# Mutating a nanobody against a Cytophagales response regulator

The target is a response regulator from Cytophagales.

Target sequence: MMKKVECILLVDDDEATNYLNELMITELDLTEHLLQARNGKMALDLLQEHARQHQRLPNLILIDINMPVMDGFAFINAYRQLNLHSNPSLIAVLTTSPNASDMERVRNIGINDYIVKPLTEQILLKLLEKL

Starting nanobody, numbered sequentially rather than by an antibody scheme: EVQLQESGGGLVQAGGSLRLSCAASGRTSSLGSMGWFRQAPGKEREFVAEIYLTIGRTYYADSVKGRFTISRDNAKNTVYLQMNSLKPEDTAVYYCAAASKTSLLFGYWGQGTQVTVSS

All structures and binding effects here are model predictions, and experiments might show something different.

## Y to R at position 52

Binder Y52, in CDR2, rests against target E6, E32 and H33. With arginine here, the mutant is predicted to bind far more weakly, and the model cannot place it reliably. Although two glutamates seem to invite a positive charge, this site probably depends on the flat aromatic ring.

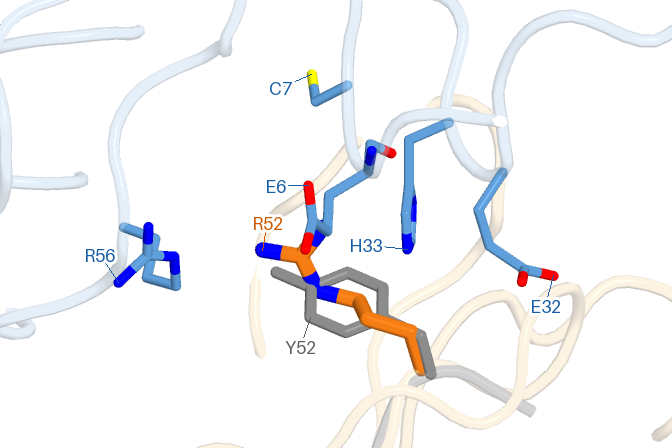
Y to R at position 52, overlaid on the parent pose, with the old side chain gray, the new one orange, and target E6, E32 and H33 blue. These views use one predicted model apiece and draw its polar contacts as dashes; a bond that most other predictions lack is treated as absent in the text.

## S to Y at positions 33 and 100, L to A at position 104

Binder S33 in CDR1 and S100 in CDR3 hydrogen-bond to target H33, while binder L104 lies against target C7, L35 and H50. The combination is predicted to be severely damaging, and no dependable complex emerges. Crowding around the target's H33 and lost hydrophobic packing are both plausible causes.

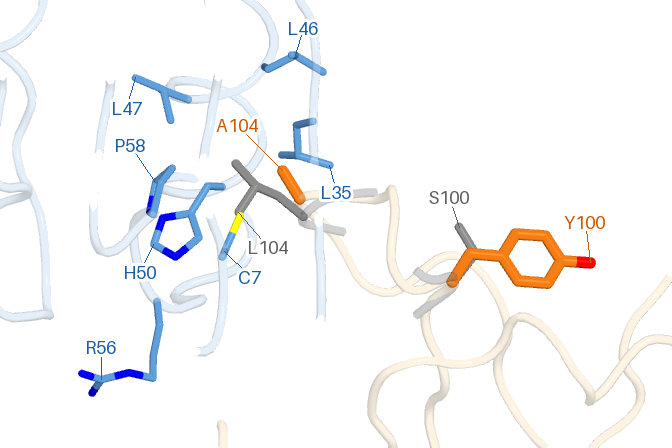
L to A at position 104 and S to Y at position 100, overlaid on the parent pose near target C7, L35 and H50.

## S to T at position 33

Binder S33, a hydrogen-bond partner of target H33, now changes alone. This mutant outperforms the parent sequence in silico and replaces it. Threonine keeps the bond, and its extra methyl group may help orient the hydroxyl, though the contacts show no clear gain.

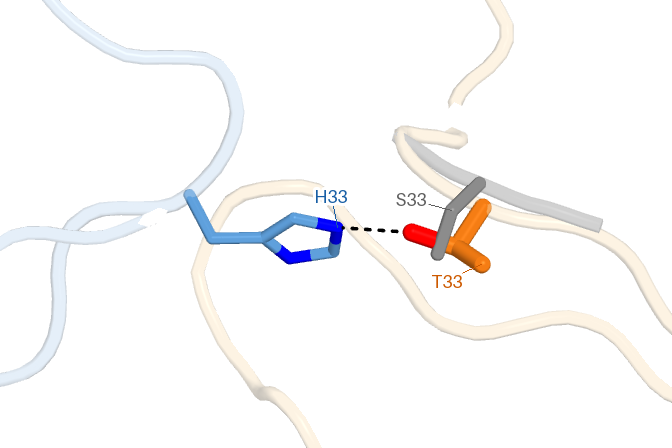
S to T at position 33, beside target H33.

## E to Q at position 50, Y to L at position 52, L to P at position 53

In CDR2, E50 grazes target Q55 and R56, Y52 covers target E6, E32 and H33, and L53 brushes target E32. The modelled interaction gets much weaker, leaving the binding geometry uncertain. Losing the ring may be responsible, or proline may distort the loop.

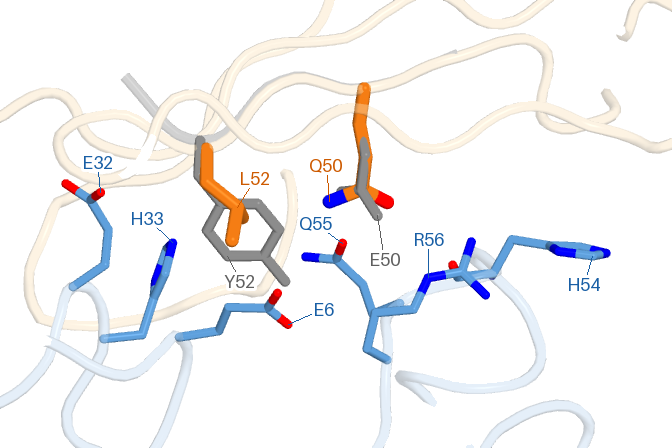
Y to L at position 52 and E to Q at position 50, overlaid on the parent pose near target E6, E32, H33 and Q55.

## S to Y at position 100, T to P at position 102, S to L at position 103

In CDR3, S100 makes a backbone hydrogen bond with target H33. Binder T102 lightly contacts target L34 and L35, and S103 skims target H33 and L35. These mutations are predicted to destabilize the complex greatly, and no trustworthy placement results. Proline and two larger side chains may disturb the loop's shape.

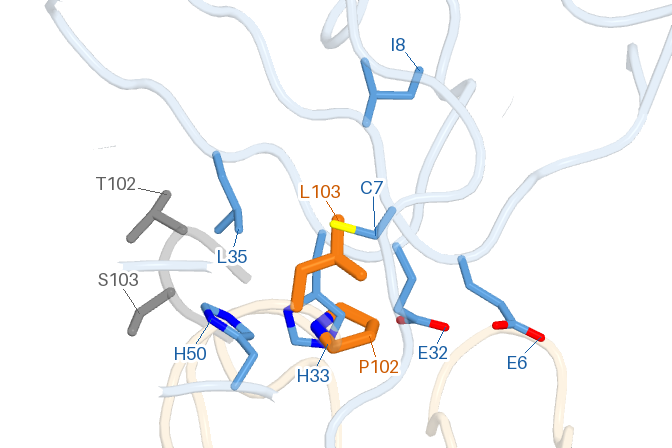
S to L at position 103 and T to P at position 102, overlaid on the parent pose near target H33 and L35.

## T to N at position 33, R to K at position 57, F to Y at position 106

Binder T33 hydrogen-bonds to target H33, and R57 in CDR2 forms a salt bridge with target E6. In CDR3, F106 leans on target Q55 and has a backbone hydrogen bond with target Q53. The mutant underperforms badly in silico. Each exchange is fairly conservative, and without a credible complex the cause remains open.

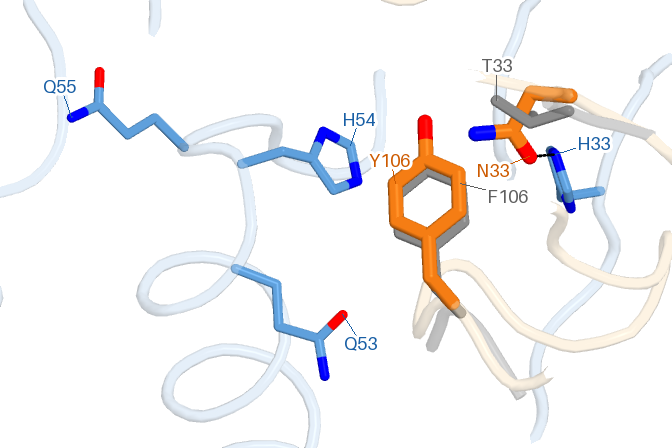
F to Y at position 106 and T to N at position 33, with target H33, Q53, H54 and Q55.

## Y to H at position 52, K to T at position 101, L to T at position 104

Binder Y52 meets target E6, E32 and H33, while K101 in CDR3 pairs its backbone with that of target L34. Binder L104 nestles among target C7, H33, L35 and H50, with backbone bonds to target H50 and Q55. Predicted binding is far weaker, with no settled arrangement. Smaller, more polar residues at 52 and 104 probably sacrifice packing in both loops.

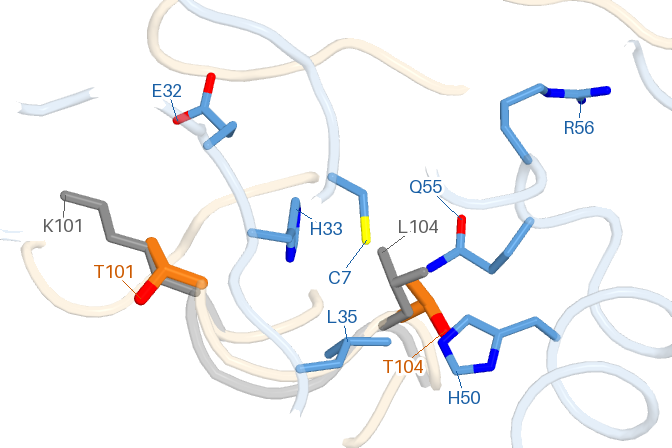
L to T at position 104 and K to T at position 101, overlaid on the parent pose near target C7, H33, L35 and H50.

## Y to K at position 52, I to D at position 55, S to G at position 103

Binder Y52 and I55 both contact target E6 and E32, and I55 also reaches target K4. Binder S103 makes only glancing contact. This set is predicted to be highly damaging, and the model finds no convincing fit. Besides the missing ring, aspartate may repel the target glutamates, and glycine may loosen CDR3.

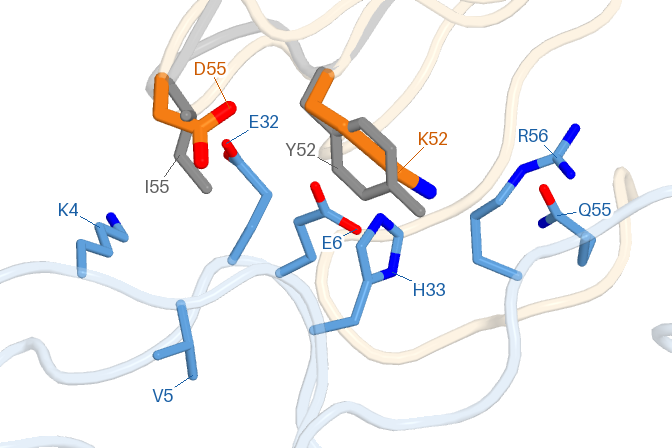
Y to K at position 52 and I to D at position 55, overlaid on the parent pose near target K4, E6 and E32.

## A to S at position 99

Binder A99, in CDR3, only brushes target H33 and Q55. Adding a hydroxyl is predicted to destabilize the complex sharply, and the nanobody's placement becomes unreliable. Such faint contacts do not explain the result, though alanine may support the base of the loop.

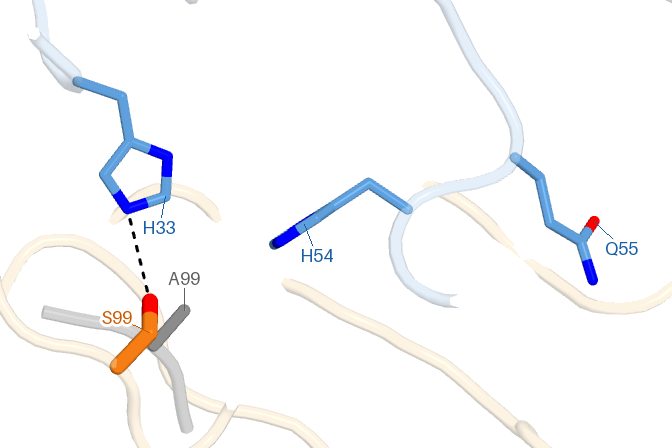
A to S at position 99, with target H33, H54 and Q55.

## S to R at position 100, L to T at position 105, F to Y at position 106

Binder S100 has its backbone bond with target H33, L105 lies against target E49 and H50, and F106 engages target Q53 and Q55. Together these CDR3 mutations are predicted to be advantageous, and all enter the parent sequence.

Binder R100 retains the backbone bond, T105 touches target E49, and Y106 moves onto target H54, which also gains a hydrogen bond from binder E50. Threonine may suit this polar helix surface better than leucine, but no mutation can be credited alone.

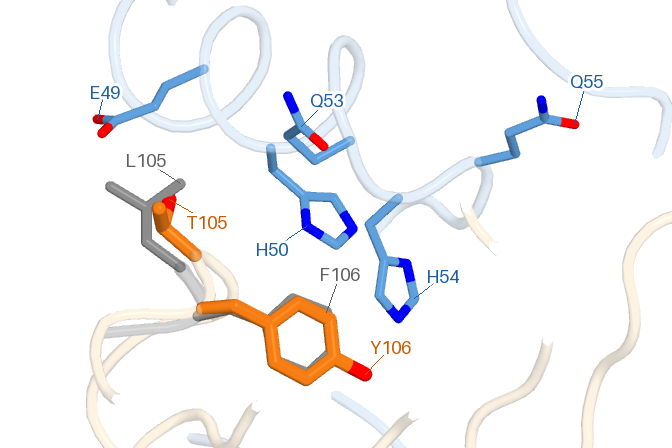
L to T at position 105 and F to Y at position 106, with target E49, H50, Q53 and H54.

## G to T at position 32, Y to L at position 52, T to W at position 54

Binder G32, in CDR1, skims target E32 and H33, where binder Y52 also sits. In CDR2, T54 touches target K4 and hydrogen-bonds to target E32. The mutant is predicted to bind much more weakly and has no well-defined orientation. The tyrosine ring is again absent, and tryptophan replaces a bonding hydroxyl with bulk that may not fit.

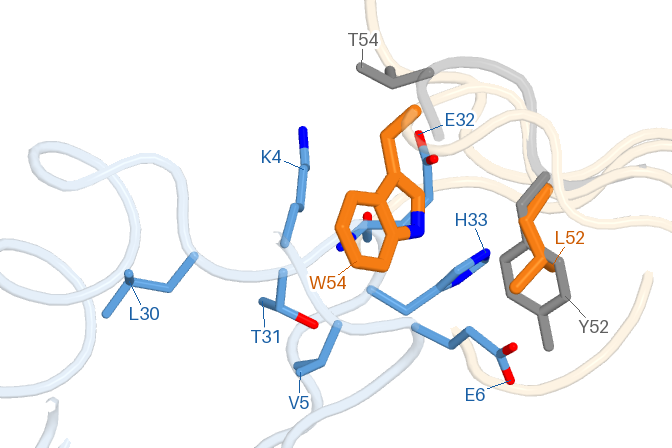
Y to L at position 52 and T to W at position 54, overlaid on the parent pose near target K4, E6, E32 and H33.

## L to Y at position 53, T to I at position 54, I to V at position 55

Binder L53 grazes target E32, while T54 and I55 hydrogen-bond to it and contact target K4. The modelled interaction gets weaker, though not drastically.

Binder Y53 gains a backbone bond with target E32, I54 meets target D29, T31 and E32, and V55 covers target K4, V5 and E6. Losing the hydroxyl at 54 beside acidic residues may outweigh these gains. Bonds from binder E50 to target H54 and binder L104 to target H50 also disappear.

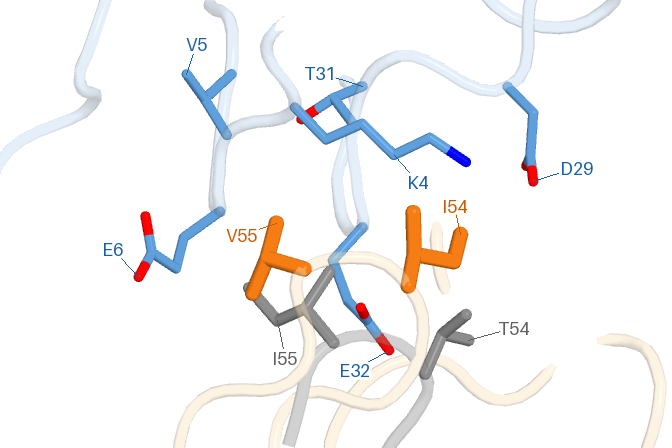
I to V at position 55 and T to I at position 54, with target K4, E6, D29 and E32.

## E to T at position 50, T to S at position 54, Y to F at position 106

Binder E50 hydrogen-bonds to target H54, and binder Y106 rests on that same histidine. Binder T54 engages target K4 and E32. The mutant is predicted to bind more tightly and becomes the parent sequence.

Binder T50 gives up the histidine bond, while S54 hydrogen-bonds to target K4 and keeps a backbone bond with target E32. The restored F106 returns to target Q53 and Q55. Binder L104 shifts its backbone bond from target H50 to Q55, and T105 leaves target E49 to bond with target H50. The benefit may come from this reseating of CDR3, from the serine, or from both.

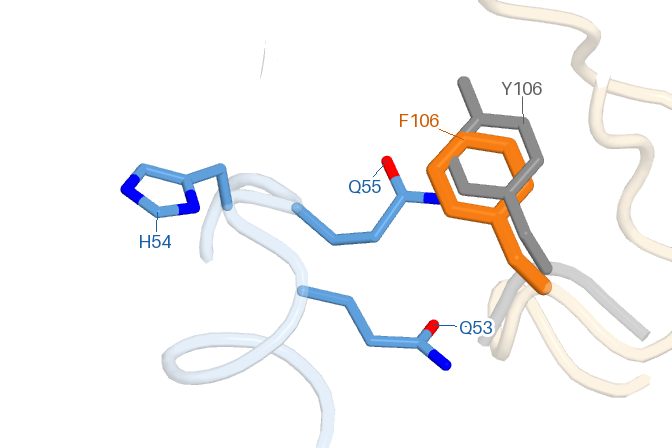
Y to F at position 106, with target Q53, H54 and Q55.

## T to S at position 50, L to H at position 53, R to N at position 100

Binder T50 and L53 lightly touch target Q55 and E32, respectively, and R100 has a backbone bond with target H33. In silico, this mutant underperforms by a wide margin.

Binder N100 preserves that bond, but K101 loses its own to target H33, and L104 loses packing against target H33 and Q55. A regained bond to target H50 and contact with target E49 apparently do not compensate. The harm may be indirect, through a shift of CDR3.

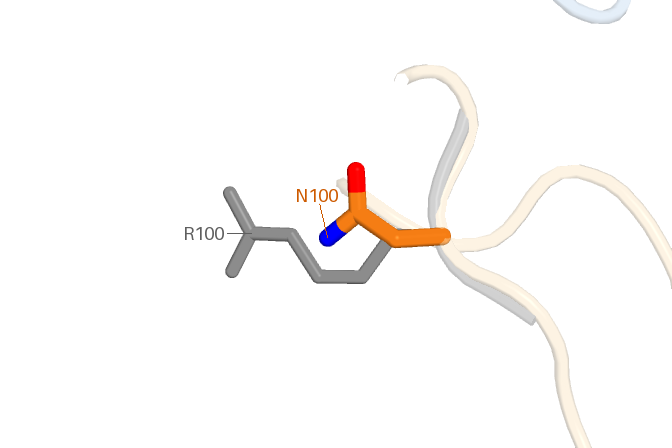
R to N at position 100, with no target residue near enough to be drawn.

## R to M at position 57

In the current parent sequence, binder R57 makes only marginal contact with target E6. Methionine is predicted to be very damaging, so arginine stays. The new side chain grazes the same glutamate, so the contacts do not explain the loss. Longer-range attraction between opposite charges may matter here.

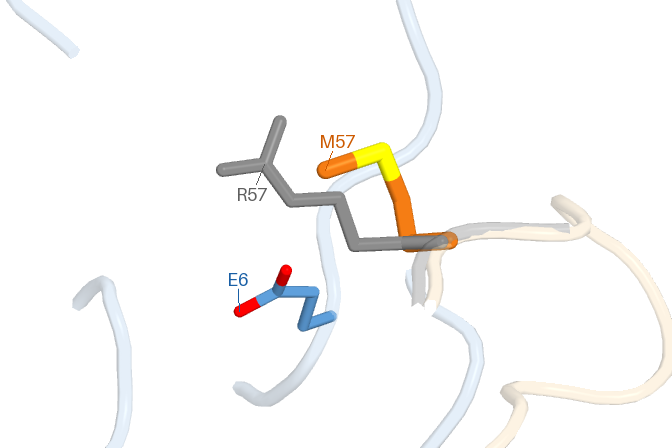
R to M at position 57, beside target E6.

## What this target wants from a binder

The best design carries S to T at position 33, E to T at position 50, T to S at position 54, S to R at position 100 and L to T at position 105. It far outperforms the starting nanobody in silico, and its interface is modelled with confidence.

Final sequence: EVQLQESGGGLVQAGGSLRLSCAASGRTSSLGTMGWFRQAPGKEREFVATIYLSIGRTYYADSVKGRFTISRDNAKNTVYLQMNSLKPEDTAVYYCAAARKTSLTFGYWGQGTQVTVSS

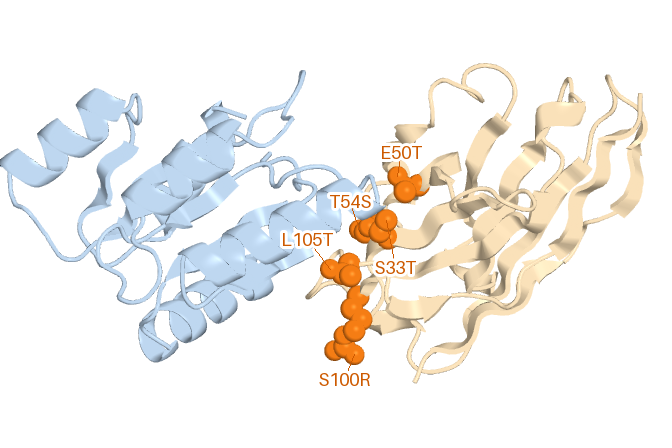
The final complex, with the target pale blue, the binder pale orange and the side chains that differ from the start as orange spheres.

The predictions favor a binder that surrounds target H33, with threonine at 33, tyrosine at 52, backbone bonds at 100 and 101, and leucine at 104 reaching target C7 and L35. Only the threonine's benefit is isolated by a single mutation.

Around this core, they favor a small hydroxyl residue at 54 and isoleucine at 55 near target K4 and E32, and threonine at 105 and phenylalanine at 106 along target H50, Q53 and Q55. Binder Y59 and framework F47, neither of them mutated, add contacts with target E6 and R56 and with target H54, respectively.

The predictions argue against replacing binder Y52, removing the charge at 57 or adding a hydroxyl at 99. Shrinking binder L104 and putting proline in these loops also look unfavorable, although that evidence comes only from combined mutations.